Researcher: The target is a DUF3067 family protein from Trebouxiophyceae: MEKARLRLSRTFETPSISGQELRDLIVEKWGRSYDTRLHKRGQRMYLQIMWKFLEQRSFHLNENEYQAQLDAVAEYLTLWRVGPTVRAAIRSAPPRGPGYTGGGGARAVSIPLDVQVDGARSGEWDSF

The starting nanobody, numbered sequentially along its chain, is: EVQLVESGGGLVQAGGSLRLSCVASGITIRLHFMAWYRQPPGNERDWVATIVNDFIKYADSVKGRFTVSRDNAKNTLYLQMNSLEPEDTATYYCWDYTFDIWGQGTLVTVSS

In silico complex, binder last:
């Protein structure tokens, strides 16, 4: 009983992260409104900061579509209680952001998330 | 297991209509940024339409003829295709942009 009450108390300590805060973190760190996606590889979920960005003339999304994607991603980050993980990871990341590599390739910045997609959390995740 | 499954493709005469479905399983697509793409024979994938929240956008080539909708209760994305033309012949793909997941595609053939 005591451990269960302590765990419930800790879940209320995790602050949410909004799509706007996520955008602000990315822009403060790397200077552009980079695109984001969620990506599952094996049993692990990643937040990927992609190499294309809103300010780029050829970017495929307008401002509203970009913000809607950020908001969707942020909803999952909040549900998974990984807002603090994402803040820390972006702030501590190298100054070299996502970008094109030589030879025509591209590199995202990938942030591993501590999310259990096949357990009880997976069921809660699916209820959205 | 997370997947998107397209259906509703087939052979149709020019001027006809088809409705494509994209059924999601293992994820709930209500909030997701979703798109339709098509790949004509021998060509690259072309963007058709996008939906996120209530915002919907269409390629100029399909505007006025195609309609995207989402049924959250069925966890399904639809593409209603009207006034079909032979150049609409392609394999049509559903894409969940938020999770970067593609379906396997459904073939639409429009004959004269």
């Amino acid at each position: 009983m005591e451990k269960a009450r302590l765990r419930l108390s800790r879940t209320f300590e995790t602050p949410s992260i909004s799509g706007q805060e996520l955008r602000d973190l990315i822009v403060e760190k790397w200077g552009r409104s980079y695109d984001t996606r969620l990506h599952k590889r094996g049993q692990r979920m990643y937040l990927q900061i992609m190499w294309k960005f809103l300010e780029q003339r050829s970017f495929h999304l307008n401002e509203n579509e970009y913000q809607a994607q950020l908001d969707a991603v942020a909803e999952y980050l909040t549900l998974w209680r990984v807002g603090p993980t994402v803040r820390a990871a972006i702030r501590s990341a190298p100054p070299r952001g996502p970008g094109y590599t030589g030879g025509g390739g591209a590199r995202a910045v990938s942030i591993p998330l501590d999310v259990q997609v096949d357990g009880a959390r997976s069921g809660e995740w699916d209820s959205f | 297991e997370v997947q998107l499954v397209e259906s509703g493709g087939g052979l149709v005469q020019a001027g006809g209509s088809l409705r494509l479905s994209c059924v999601a399983s293992g994820i709930t697509i209500r909030l997701h940024f979703m798109a339709w793409y098509r790949q004509p024979p021998g060509n690259e994938r072309d963007w058709v339409a996008t939906i996120v929240n209530d915002f919907i956008k269409y390629a100029d080539s399909v505007k006025g003829r195609f309609t995207v909708s989402r049924d959250n209760a069925k966890n399904t994305l639809y593409l209603q295709m009207n006034s079909l033309e032979p150049e609409d012949t392609a394999t049509y793909y559903c894409w969940d942009y938020t999770f970067d997941i593609w379906g396997q595609g459904t073939l639409v053939t429009v004959s004269s």

Modeller: Every structure and outcome here is a model's prediction, plausible but untested by experiment.

Researcher: Assuming the nanobody's F55N/T98W variant were built, would it beat the starting design at binding?

Modeller: Probably not; it is predicted to fall far short. In the starting design, our template, CDR2 residue F55 rests on target E65. T98, in CDR3, makes a backbone-to-backbone hydrogen bond with target L38 and also hydrogen-bonds to target Q69. The candidate has no reliable pose. Tryptophan may be too bulky for such a close approach, though either mutation could be responsible.

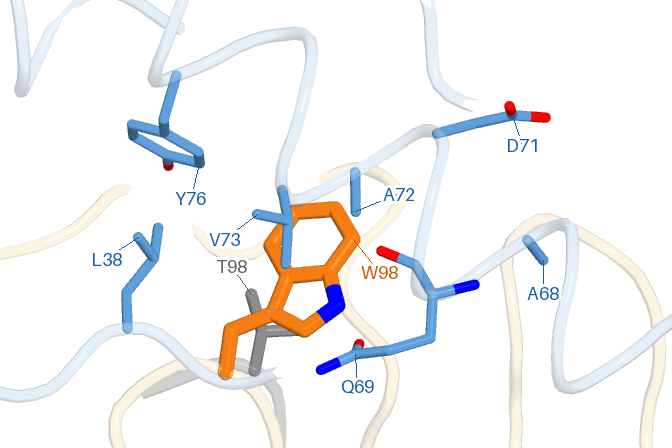
T98W is laid onto the template's pose near target L38, Q69 and A72, with the old side chain gray, the new one orange and target residues blue. Throughout, dashed lines are the polar contacts of just the one model drawn; only those that persist from model to model count as bonds in the text.

Researcher: If F33M/Y97N were made, would you call the result a stronger or weaker binder?

Modeller: Weaker, by prediction. The template's F33, in CDR1, lies against target L61 and Q69, while its Y97, in CDR3, hydrogen-bonds to target D35 and touches both D35 and Q69. Removing both rings may leave this patch poorly covered, but the model cannot place the candidate with confidence.

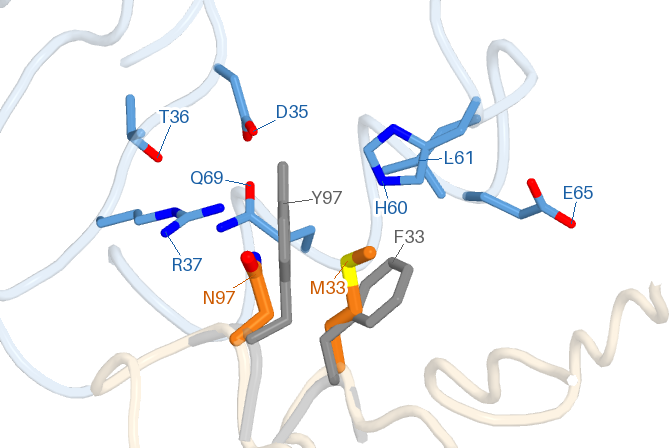
F33M/Y97N is shown with target D35, L61 and Q69.

Researcher: Hypothetically, would N53H/Y97S make this binder worse or better?

Modeller: Much worse, the model suggests, with no dependable pose. Binder N53, in CDR2, only grazes target A68, so the likelier cause is at binder position 97, where serine may be too short to reach target D35. The pair doesn't isolate that effect.

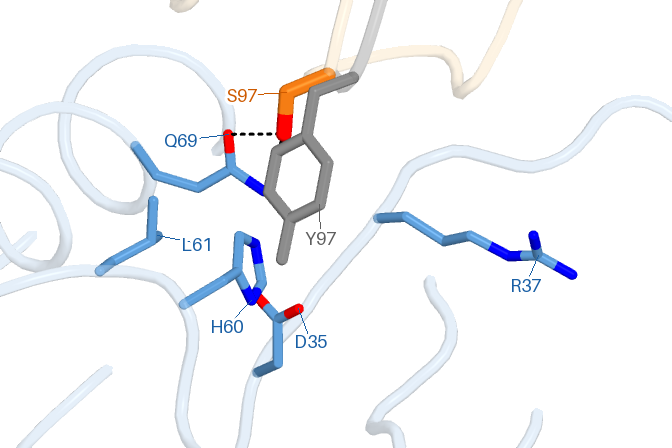
Y97S is shown with target D35, R37 and Q69.

Researcher: Would F55A hurt the binder's grip on the target?

Modeller: No, predicted binding holds about steady. Alanine gives up the ring's contact with target E65. Elsewhere, binder R30 gains a salt bridge to target E75, while binder L31 leaves E75 and binder V52 leaves target A68. The ring seems dispensable, but with no net gain the template stays.

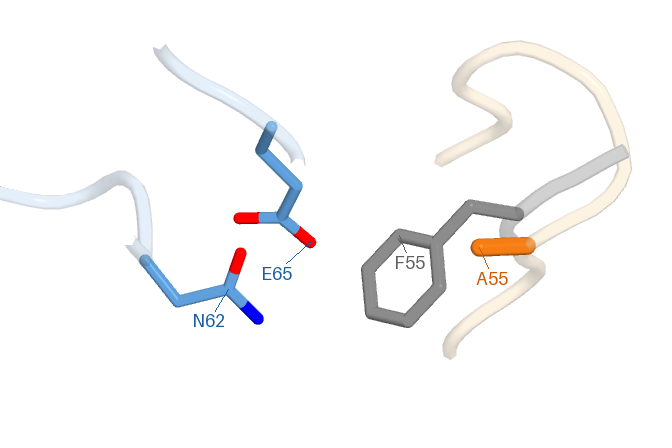
F55A is shown with target N62 and E65.

Researcher: Would an I27L/Y97I variant outdo the template?

Modeller: Probably not; expect far weaker binding. Binder I27, in CDR1, sits against target W125, and leucine is a fairly conservative replacement. At binder position 97, isoleucine's side chain cannot hydrogen-bond to target D35. That loss is a plausible cause, but the mutations come together and no convincing pose emerges.

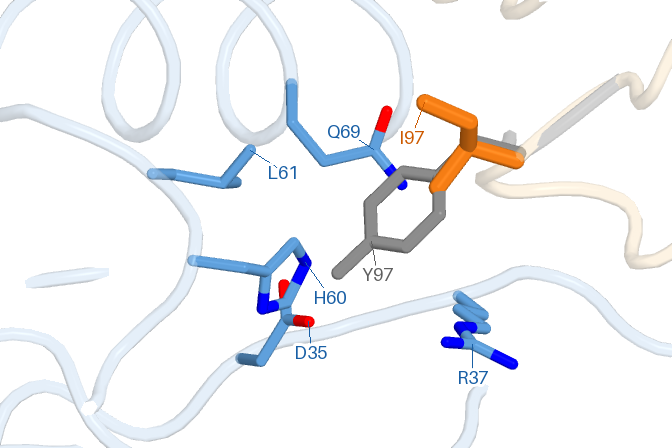
Y97I is laid onto the template's pose near target D35, R37 and Q69.

Researcher: With F33A/F99S, is the binder stronger or weaker?

Modeller: Far weaker in the prediction, and its placement is uncertain. Binder F99, in CDR3, fills a hydrophobic pocket formed by target L38, M45, Y76, W80 and W125. Small, polar serine would presumably leave it mostly empty, while alanine strips away binder F33's cover over target L61 and Q69. Both losses could matter.

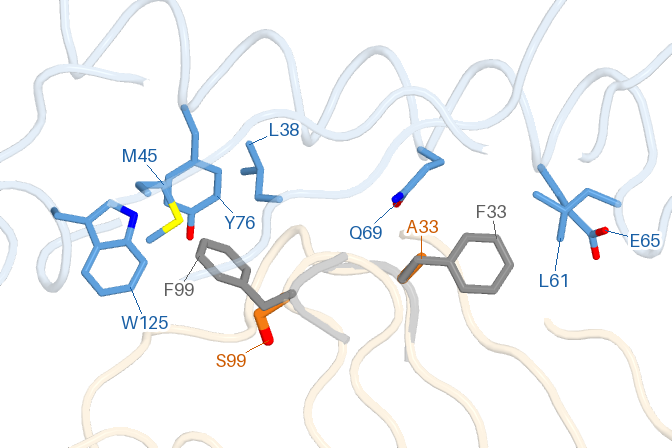
F33A/F99S is laid onto the template's pose near target L38, L61, Q69, Y76 and W125.

Researcher: Would Y97R make binding worse or better?

Modeller: Far better, the model predicts. Tyrosine's hydrogen bond to target D35 becomes a salt bridge, and binder R97 also makes a hydrogen bond involving backbone with target Q69. Binder T98 now touches target A72, although binder L31 and F55 lose their contacts with target E75 and E65, respectively. A long, positive side chain seems well matched to the acidic D35. This candidate becomes the template.

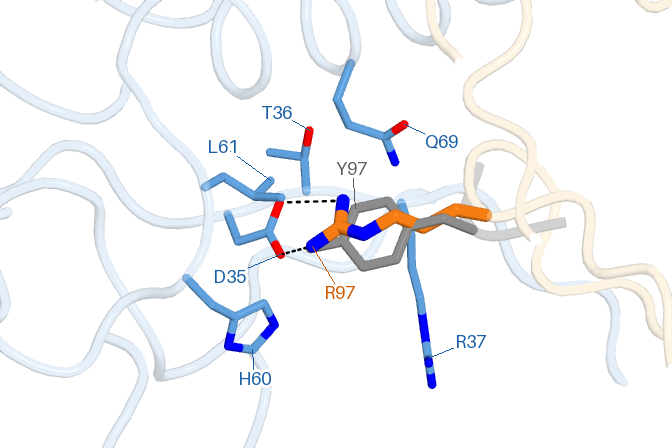
Y97R is shown with target D35, R37 and Q69.

Researcher: Would R30K/F55L loosen its hold?

Modeller: No, it is expected to tighten it. Binder position 30, in CDR1, has no consistent target contact as either arginine or lysine. Binder F55, which in this template lies against target N64, becomes a leucine touching both N64 and E65. Binder T28 also gains a hydrogen bond to the backbone of target D126. Leucine may fit this helix surface better, though neither mutation can be credited alone. Both enter the template.

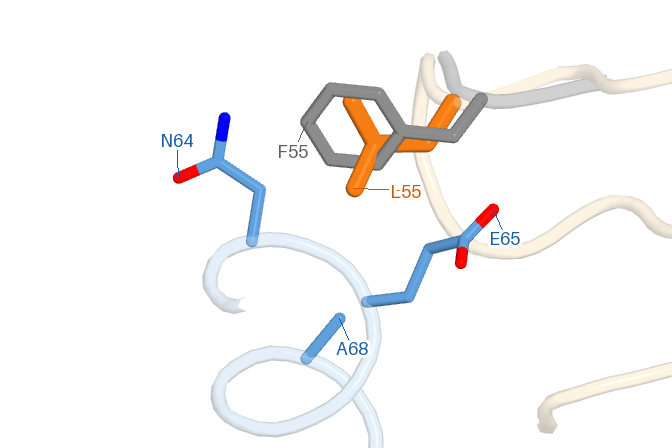
F55L is shown with target N64, E65 and A68.

Researcher: If L31M/F99L were built, would it beat the template?

Modeller: Most likely, yes; predicted binding improves. Binder L31, in CDR1, was resting on target F128, whereas methionine only brushes target A72. Binder L99 keeps target L38, Y76 and W125 but no longer reaches M45 or W80. The contacts don't explain the gain, though leucine evidently can serve in this pocket. Both mutations are carried forward.

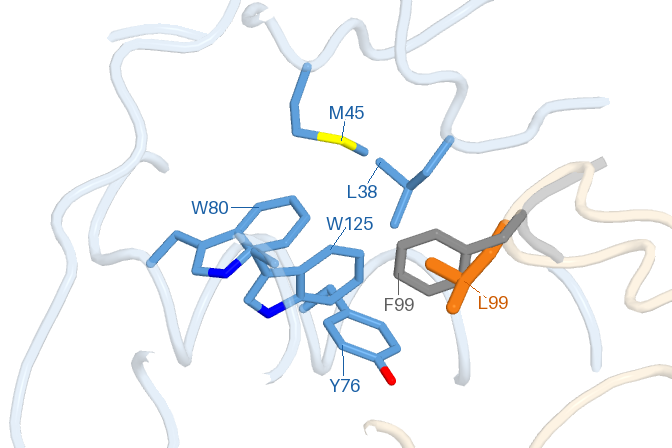
F99L is shown with target L38, M45, Y76, W80 and W125.

Researcher: Would you call T98Y a stronger or weaker binder?

Modeller: Much weaker, according to the model, which finds no trustworthy pose. Besides its hydrogen bonds to target L38 and Q69, binder T98 now nestles against target A72 and V73. A ring probably cannot fit between the target's strand and helix without disturbing those bonds. This single mutation supports the earlier suspicion about tryptophan.

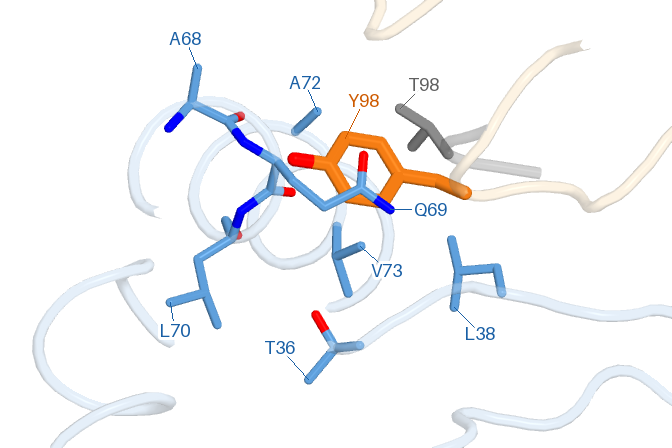
T98Y is laid onto the template's pose near target L38, Q69, A72 and V73.

Researcher: Hypothetically, is R97K worse or better at binding?

Modeller: Worse, by prediction. Lysine keeps the salt bridge to target D35 and the hydrogen bond to target Q69, and adds packing against Q69. Binder T98 picks up target Y76, but binder L99 loses target W125. Charge alone seems insufficient; arginine's broad, flat tip may position the loop better. The template keeps R97.

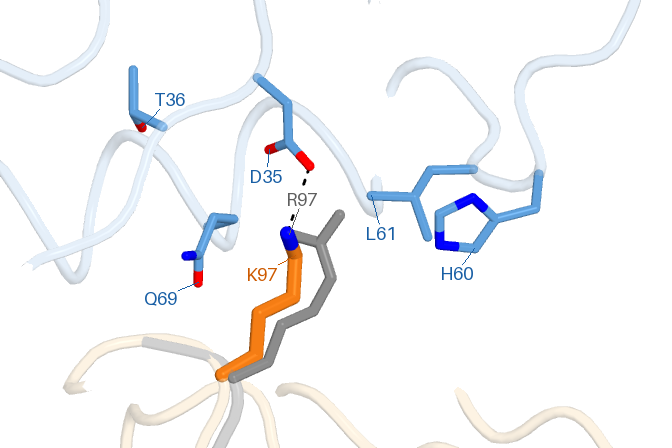
R97K is shown with target D35, H60 and Q69.

Researcher: Would R97Y/L99F, restoring both starting residues, hurt the grip?

Modeller: Yes, it is predicted to weaken it. Binder Y97 loses arginine's salt bridge to target D35 and only skims target R37, H60 and Q69. Binder F99 keeps target L38 and Y76 and regains M45 and W80, but loses W125. The missing salt bridge is the likelier cause, given how Y97R fared alone.

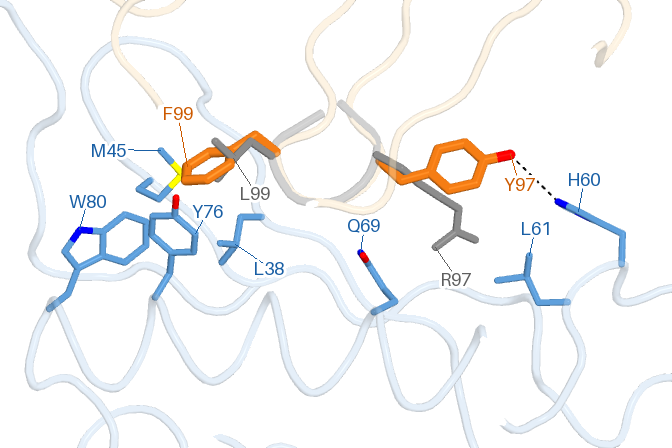
R97Y/L99F is shown with target L38, M45, H60, Q69, Y76 and W80.

Researcher: Assuming I27V/V52R were made, would it surpass the template?

Modeller: Probably not; the prediction puts it far behind, without a credible pose. Binder I27 now hardly touches target Y76, while V52, in CDR2, fits against target E65 and A68. Arginine might seem a good partner for E65, but could be too large for a spot that valine fills. Its effect can't be separated from that of I27V.

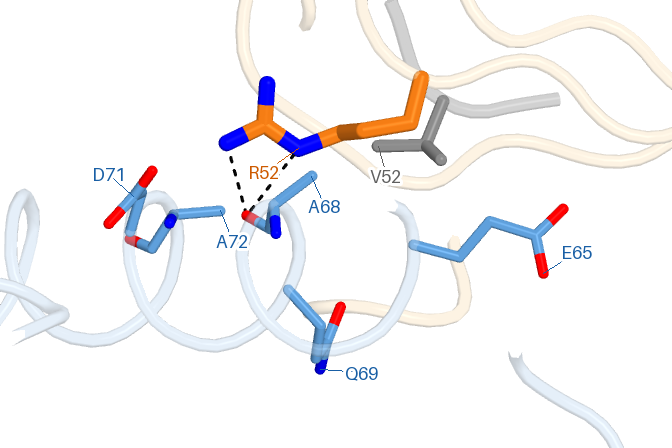
V52R is shown with target E65, A68 and Q69.

Researcher: Does R97K/T98I give a stronger or weaker binder?

Modeller: A far weaker one, the model expects. Binder I98 keeps the backbone bond to target L38 and presses on L38, Q69, A72, V73 and Y76, but lacks threonine's hydrogen bond to Q69. Binder K97 hydrogen-bonds to Q69, with no salt bridge to target D35.

The pose shifts too. Binder H32 leaves target Y76 for A72 and E75, binder I29 moves onto Y76, and binder F33 loses target E65. Since R97K alone costs less, isoleucine probably adds to the damage, its extra packing failing to replace the polar bonds.

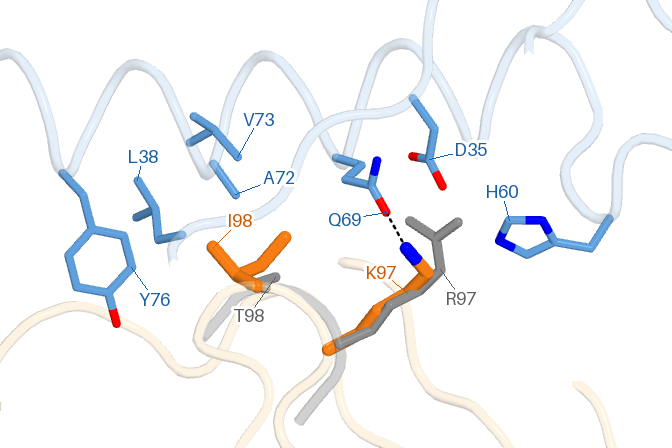
R97K/T98I is shown with target D35, L38, Q69, A72 and V73.

Researcher: Would I27H change binding for the worse or the better?

Modeller: Neither; predicted binding is comparable. Like isoleucine, binder H27 makes only glancing contact with target Y76. The nanobody does shift: its I29 gains target E75, Y76 and L79, its H32 loses its hydrogen bond and packing with Y76, and its V52 leaves target A68. These changes seem to cancel, and the template keeps I27.

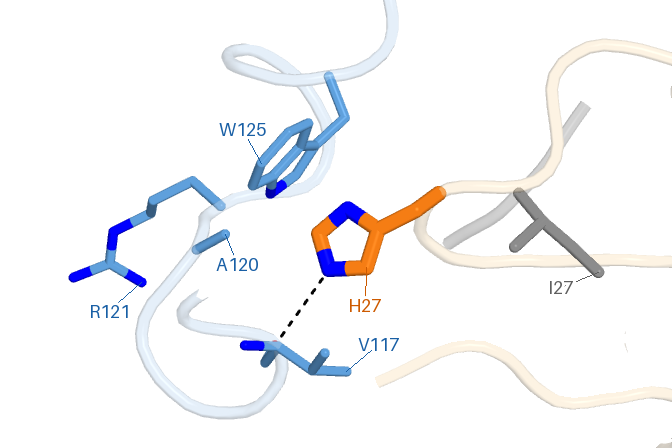
I27H is shown near target V117, R121 and W125, with the old binder laid onto the new pose.

Researcher: Would M31I/L99W weaken the binder's hold?

Modeller: Yes, the model predicts so. Binder position 31 goes from brushing target A72 to having no stable contact. Binder W99 keeps target L38 and Y76 and reaches M45 and W80, but loses W125. The pose shifts, and binder R97 gains packing on target Q69. Tryptophan may overfill the pocket, though M31I could contribute. The template stands.

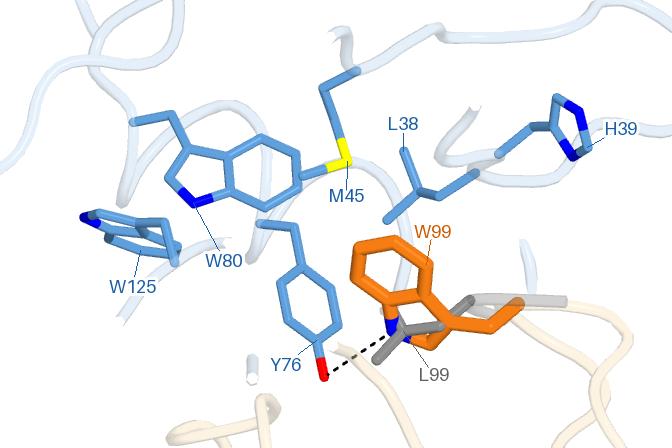
L99W is shown with target L38, M45, Y76, W80 and W125.

Researcher: Which design comes out best overall?

Modeller: The template carrying R30K/L31M/F55L/Y97R/F99L. It has a confidently modelled interface and is predicted to bind far better than the starting nanobody.

Its sequence is: EVQLVESGGGLVQAGGSLRLSCVASGITIKMHFMAWYRQPPGNERDWVATIVNDLIKYADSVKGRFTVSRDNAKNTLYLQMNSLEPEDTATYYCWDRTLDIWGQGTLVTVSS

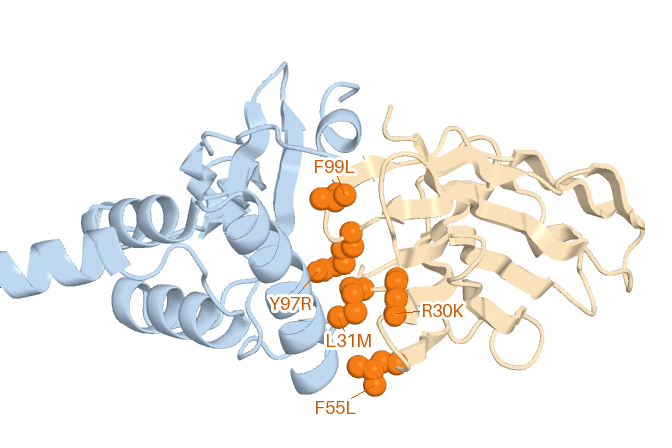
The final complex shows the target in pale blue and the binder in pale orange, with side chains that differ from the start as orange spheres.

Researcher: What does this target want from a binder?

Modeller: The predictions favor an interface centered on CDR3. Binder position 97 does best with arginine, salt-bridged to target D35. Position 98 suits a small, polar threonine, which pairs its backbone with target L38 and hydrogen-bonds to Q69. Position 99 seems to want a medium-sized hydrophobic side chain, such as leucine, against target L38, Y76 and W125. Binder D100, never varied, forms a salt bridge with target R37 and a hydrogen bond with H39.

Around that core, binder H32 hydrogen-bonds to target Y76, and binder F33 covers target L61, E65 and Q69. Binder V52 and L55 lie along the helix bearing target E65, with which binder K57 forms a salt bridge. Binder positions 27 and 55 appear more forgiving.

The predictions most clearly disfavor a ring at binder position 98 and lysine or tyrosine in place of R97. On weaker evidence from paired mutations, they also argue against short, uncharged residues at 97, isoleucine at 98, serine or tryptophan at 99, arginine at 52 and removing the ring at 33.